The target is an SRPBCC family protein from Streptomyces.

Target sequence: MTHRLRSVGLEYAETAPVRLVFVAEISAPPEAVFEAFADVEGWPRWYRQVKQARATDGGKRREIRLVGGTRFHETVMASDPHERYAYRVDETNAPGLRALLEEWTLRPSGSGGTVVRYVFAVDGTVLLRGAVRALRPGLRRAFHQAVRNLDRMVAAG

Starting minibinder sequence: MSREELERKLKESKEDFIASISFLYGIKVNTVKYLKEEGYSEEPVREARDFYSDYLKESKGMYKREVEKLLAQ

Modelled complex:
Amino acid sequence: MTHRLRSVGLEYAETAPVRLVFVAEISAPPEAVFEAFADVEGWPRWYRQVKQARATDGGKRREIRLVGGTRFHETVMASDPHERYAYRVDETNAPGLRALLEEWTLRPSGSGGTVVRYVFAVDGTVLLRGAVRALRPGLRRAFHQAVRNLDRMVAAG
Amino acid sequence: MSREELERKLKESKEDFIASISFLYGIKVNTVKYLKEEGYSEEPVREARDFYSDYLKESKGMYKREVEKLLAQ
């Protein structure tokens, strides 16, 4: 069973009651990283927790299935070439989730690579907010694994 | 806070907890099944099981703290 989430805007990346921010530098150039983000159906190749991802409405919406059964129906809120990719969750089967926006920003590293910044901006029940904060170390490790896998994927061609 | 408001909040917290642990348990089972079916070795399977076991433990702790906080008001 799924439920609808509050329709937040891009400002939520800075205003959410719970925000996790992770940063990594990788070798892939920003254009290659952005192309990987925009290739929605390719996400399972580098983001291991994503089992299946489907782009709909010309890439304006996403349908995401995670390993284990979590589902997200999302709206792409920003798709700014080489700079930013952000999406909001409009519907999910995850209990207690009330709002979720994820924002990826890219900056050139100065050595041909990319500084990747990821914001996980969320609200939910007291239980959900507490759990997200407590699980931050595991979510941080998942982020680093994902961007390392993306970097490897881009290097391979 | 009124007795009626306290009782409502305790009920909502309990319902959220039950829904959350039921969902997390299902995710744990489905994830372990998926990894085994895809041929992953024991280490990735154990890591996933441990992650969701920790998640369940943290959820129980947060629920306990929420109930204690409500009763202290």

All structures and binding effects described here are computed predictions, not measurements.

## Candidate 1: S59->D

In predicted binding, the S59->D variant is severely impaired relative to the starting design, which remains the current lead. S59, on binder helix 2, only grazes target L127, and the aspartate variant cannot be placed reliably on the target. A likely cause is the cost of shielding a negative charge from water beside a leucine.

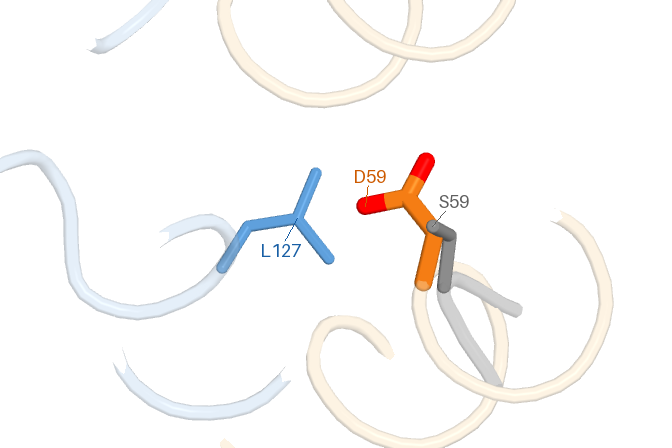
S59->D overlaid on the lead's pose near target L127, with the old side chain gray, the new one orange and target residues blue. The close-ups each come from a single predicted structure, whose polar contacts are dashed; a bond that most other predictions lack is treated as absent in the text.

## Candidate 2: T31->V

Carrying T31->V, the design is expected to bind far more weakly than the current lead. T31, on binder helix 1, rests against target V67, while the variant has no dependable bound structure. Valine is similar in shape and should suit that nonpolar neighbor, so the contact does not explain the loss.

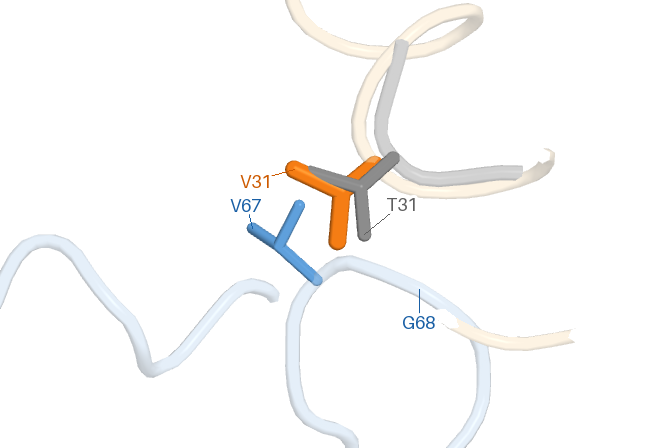
T31->V overlaid on the lead's pose, with target V67 and G68.

## Candidate 3: N30->T

The predicted change in binding for N30->T is a large decrease. N30, on binder helix 1, lies against target G68 and hydrogen bonds to its backbone. The variant's placement is uncertain, but the shorter, branched threonine plausibly cannot reach the backbone as the asparagine amide does.

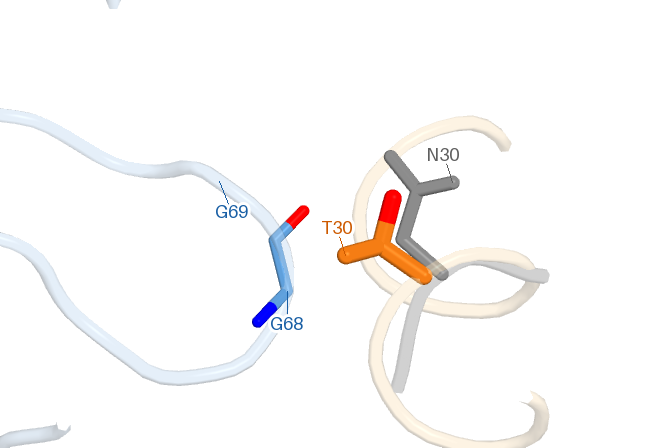
N30->T overlaid on the lead's pose, with target G68 and G69.

## Candidate 4: M62->S

Introducing M62->S gives a steep decline in modelled binding. M62, on binder helix 2, covers target G130, and no convincing complex emerges with serine. Glycine leaves room on a helix surface that a long, flexible methionine can fill, and a small polar side chain probably cannot.

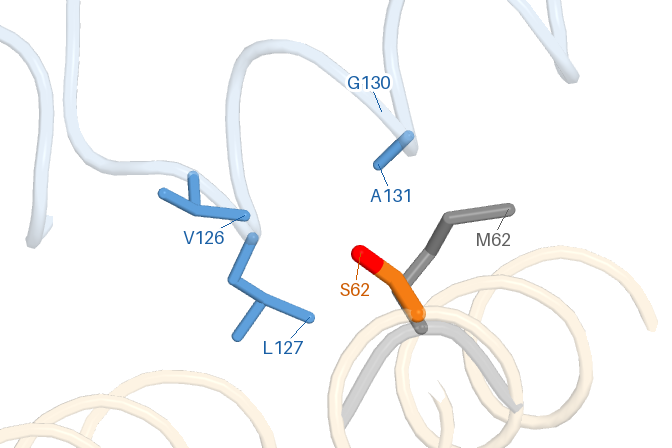
M62->S overlaid on the lead's pose, with target V126, L127, G130 and A131.

## Candidate 5: D16->S

In computed binding, the D16->S variant is greatly impaired. D16, on binder helix 1, hydrogen bonds to target T125 and sits against both T125 and L127. The variant has no well-defined binding mode, which suggests that serine is too short, or too weak an acceptor, to replace the carboxylate.

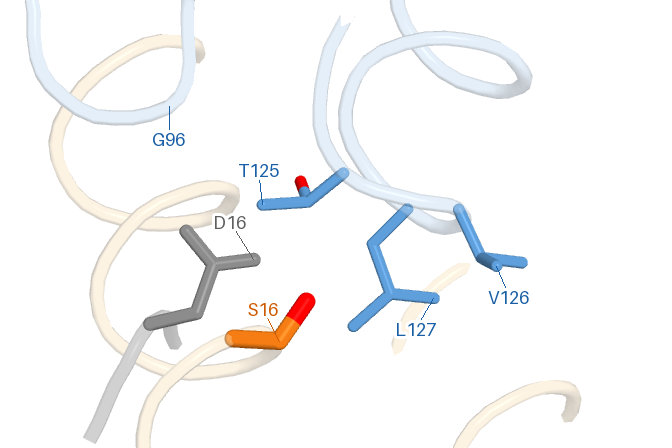
D16->S, with target G96, T125, V126 and L127.

## Candidate 6: F23->V

With F23->V, the design is predicted to be a much weaker binder than the current lead. The ring of F23, on binder helix 1, spans target T70 and the loop residues N93, A94 and P95. The valine variant cannot be positioned with confidence, and its small side chain probably leaves much of this patch uncovered.

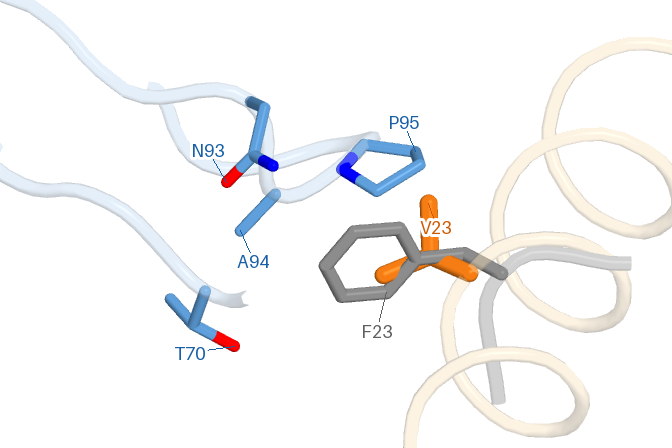
F23->V overlaid on the lead's pose, with target T70, N93, A94 and P95.

## Candidate 7: F23->M

For F23->M, the computed effect on binding is a large decrease. Methionine is longer than valine and also hydrophobic, yet it too yields no reliable complex. Together, these candidates suggest that the target surface around T70 and P95 needs the broad, flat face of a ring.

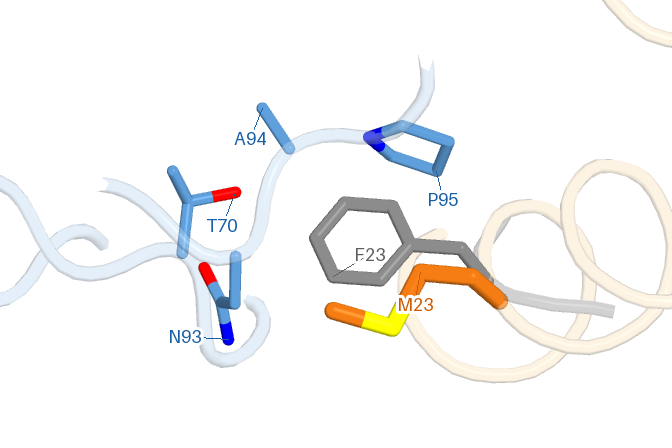
F23->M, with target T70, N93, A94 and P95.

## Candidate 8: E58->W

Introducing E58->W brings a sharp drop in predicted binding. E58, on binder helix 2, leans on target A134, whereas the variant's contacts cannot be assigned with confidence. The bulky indole may fit poorly here, or the binder may miss the glutamate's charge; the original contact does not settle which.

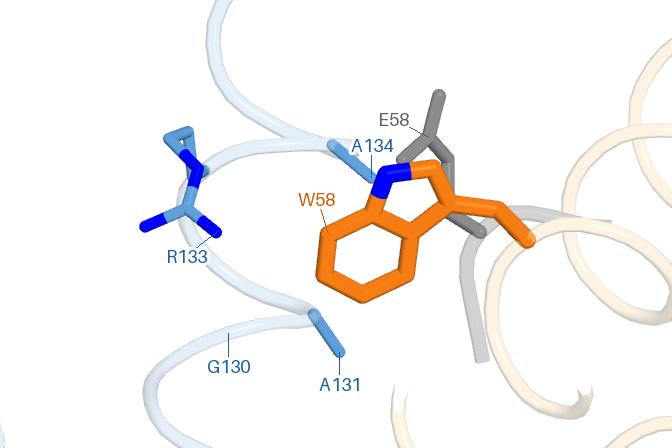
E58->W, with target G130, A131, R133 and A134.

## Candidate 9: D16->N

Modelled binding is badly impaired in the D16->N variant. Asparagine nearly matches aspartate in size, but the variant has no trustworthy placement. Since serine and asparagine both remove the charge, the carboxylate itself probably matters, perhaps as a stronger acceptor for the hydrogen bond with target T125.

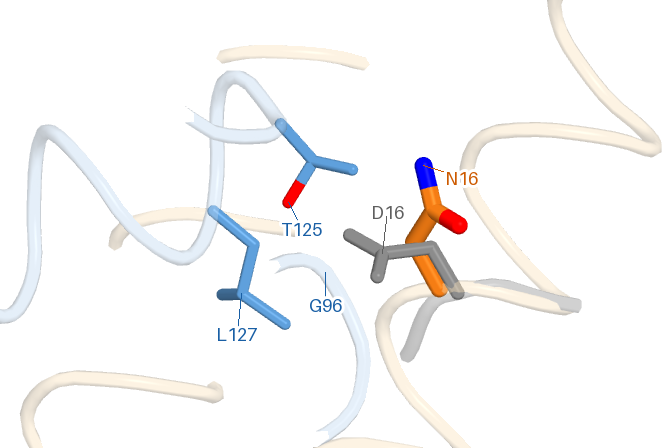
D16->N overlaid on the lead's pose, with target G96, T125 and L127.

## Candidate 10: Y63->V

Carrying Y63->V, the design is expected to bind far less well than the current lead, still the starting sequence. Y63, on binder helix 2, only brushes target L127, and the variant's bound arrangement is unresolved. So slight a contact does not explain the result, although the ring may help support the binder's own fold.

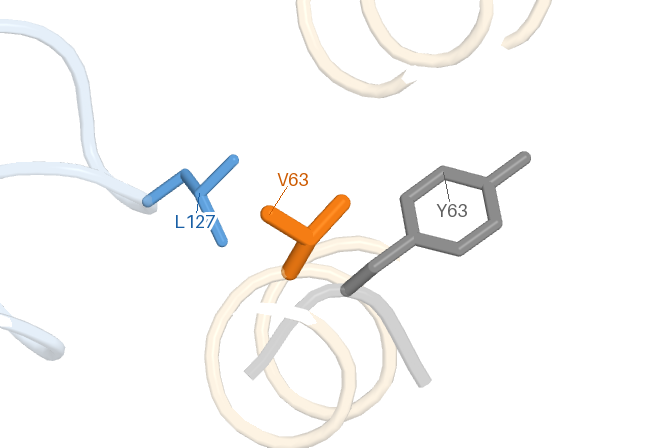
Y63->V overlaid on the lead's pose, with target L127.

## Candidate 11: S59->F

The predicted change in binding for S59->F is a large increase. Where serine on binder helix 2 hardly reaches target L127, phenylalanine presses against L127 and A131, and binder M62 also gains contact with target A131. This stretch of target helix appears to reward nonpolar bulk, consistent with the poor result for aspartate. The variant becomes the current lead.

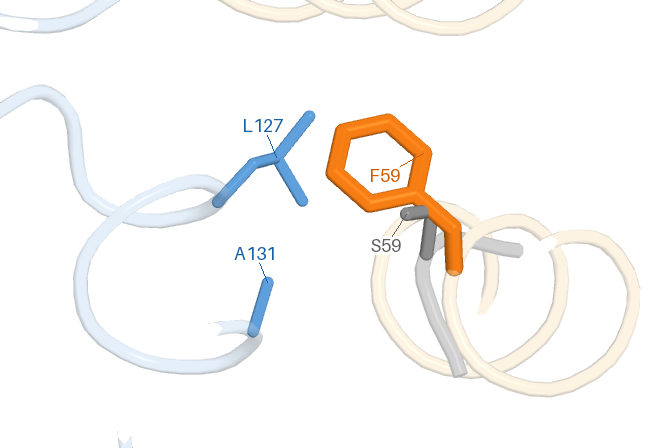
S59->F, with target L127 and A131.

## Candidate 12: S13->L

Adding S13->L gives a large improvement in computed binding. On binder helix 1, leucine turns a marginal approach to target L127 into close packing, probably burying more of that hydrophobic side chain. Elsewhere, binder Y40 gains a hydrogen bond to target R48, and binder I27 loses contact with target G69. The current lead now carries both L13 and F59.

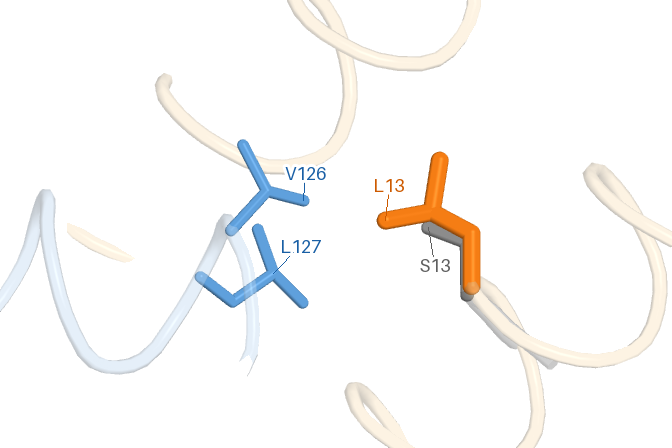
S13->L, with target V126 and L127.

## Candidate 13: I27->V

In predicted binding, the I27->V variant is essentially unchanged. Either residue on binder helix 1 lies against target G68, so isoleucine's extra carbon seems dispensable. The hydrogen bond from binder Y40 to target R48 disappears without evident cost, suggesting that it contributes little. The current lead keeps I27.

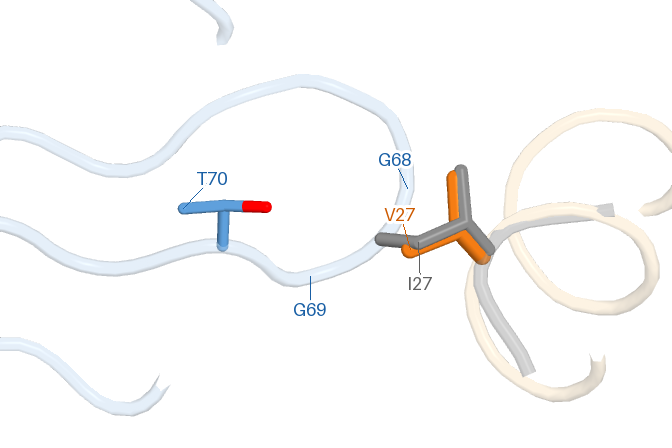
I27->V, with target G68, G69 and T70.

## Candidate 14: L13->Q

With L13->Q, the design is modelled as a weaker binder than the current lead. Glutamine only skims target V126 and L127, giving up leucine's packing against L127, and the bond between binder Y40 and target R48 is again lost. As with serine, a polar side chain seems a poor match for this nonpolar surface. L13 is retained.

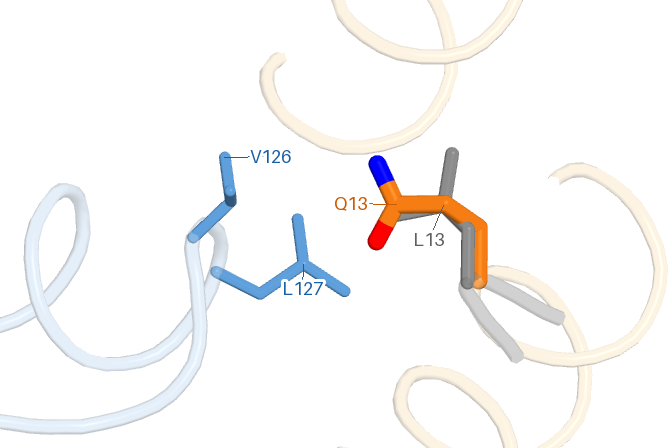
L13->Q, with target V126 and L127.

## Candidate 15: Y55->V

For Y55->V, the computed effect on binding is an increase. In the current lead, Y55 on binder helix 2 contacts target A131 and L135 and hydrogen bonds to the A131 backbone. Valine gives up that bond and settles against target A134 and L135.

Nearby, binder F51 gains contact with target G138, binder Y52 with target L135 and binder E58 with target A134, while binder M62 loses target A131. The smaller side chain may let this part of helix 2 sit closer, outweighing the lost hydrogen bond. V55 joins L13 and F59 in the current lead.

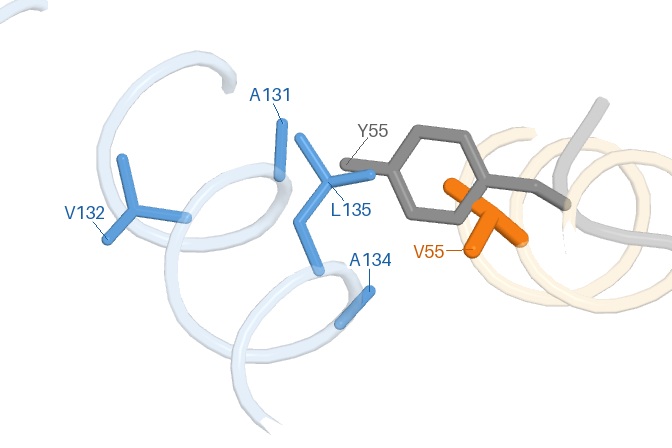
Y55->V, with target A131, V132, A134 and L135.

## Candidate 16: F59->I

Introducing F59->I produces no appreciable shift in predicted binding. Isoleucine keeps the contact with target A131 but loses L127. Binder Y63 also parts from target L127, while binder M62 picks up target V126 and L127, possibly compensating. Position 59 thus appears to need a sizeable hydrophobic group, though not necessarily a ring. The current lead keeps F59.

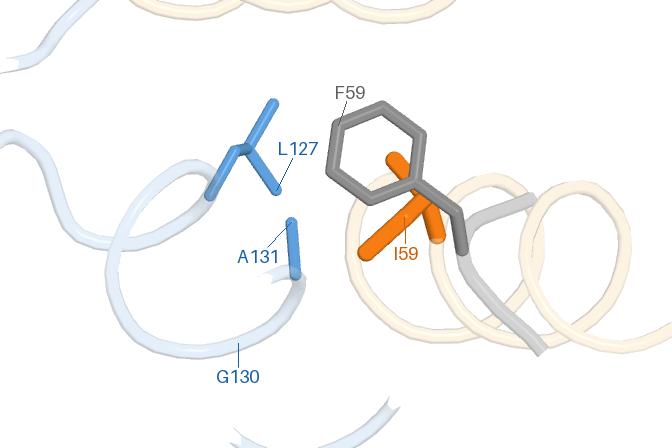
F59->I, with target L127, G130 and A131.

## Candidate 17: E66->D

In modelled binding, the E66->D variant is strongly impaired. E66, on binder helix 2, lies against target V126, whereas aspartate makes only glancing contact with V126 and L127. The charge is the same, so the loss probably reflects shorter reach, perhaps along with aspartate's lower tendency to form a helix. E66 is retained.

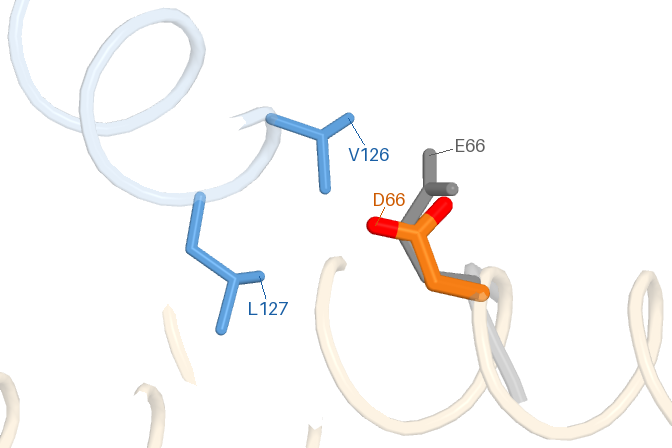
E66->D, with target V126 and L127.

## Candidate 18: V55->S

Carrying V55->S, the design is expected to bind much more weakly than the current lead. Valine's packing against target A134 and L135 shrinks to a faint touch on L135. Binder F51 loses target G138 and binder Y52 loses target L135, although binder M62 regains target A131. Valine's advantage over tyrosine therefore seems to depend on being compact while still offering enough nonpolar surface. V55 stays.

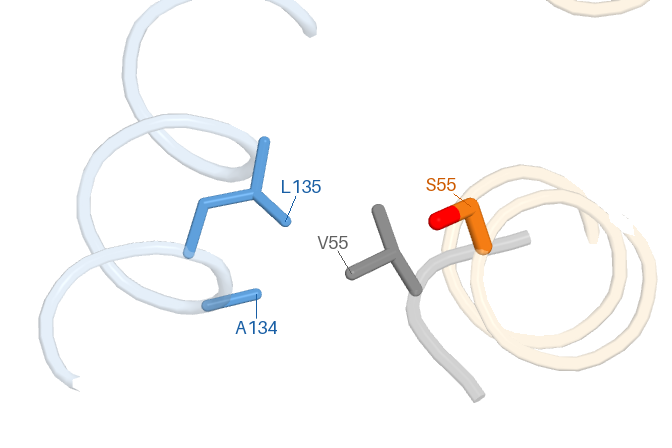
V55->S, with target A134 and L135.

## Final design

The best design overall is candidate 15, which carries S13->L, Y55->V and S59->F. It is predicted to bind far better than the starting design, and its interface is modelled with confidence.

Final sequence: MSREELERKLKELKEDFIASISFLYGIKVNTVKYLKEEGYSEEPVREARDFYSDVLKEFKGMYKREVEKLLAQ

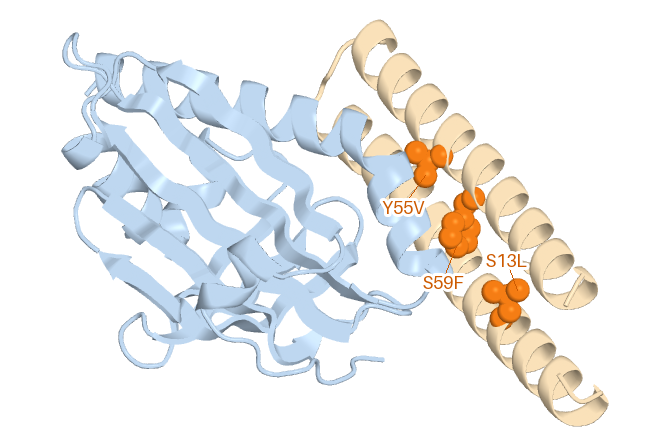
The final complex, with the target pale blue, the binder pale orange and the side chains that differ from the start as orange spheres.

## What the target favors

The predictions favor hydrophobic coverage of the target helical surface from V126 to G138. Target L127 is central, surrounded by binder L13, D16, F17, F59 and Y63. Leucine is preferred at binder position 13, phenylalanine or isoleucine at 59, and a compact nonpolar valine at 55, facing target A134 and L135. Binder helix 2 also does better keeping the long side chains of M62 and E66, the ring of Y63 and the glutamate at 58.

On binder helix 1, the predictions favor a carboxylate at 16 for target T125, a phenyl ring at 23 across target T70 and N93 to P95, an asparagine at 30 for the target G68 backbone, and threonine at 31 beside target V67. Binder position 27 accepts isoleucine or valine.

The binder changes predicted to be worth avoiding are the polar or charged residues tried at 13, 55 and 59, shorter side chains at 23, 30, 62, 63 and 66, and tryptophan at 58. Close resemblance is no guarantee of tolerance, since D16->N, T31->V and E66->D each carry a large predicted cost.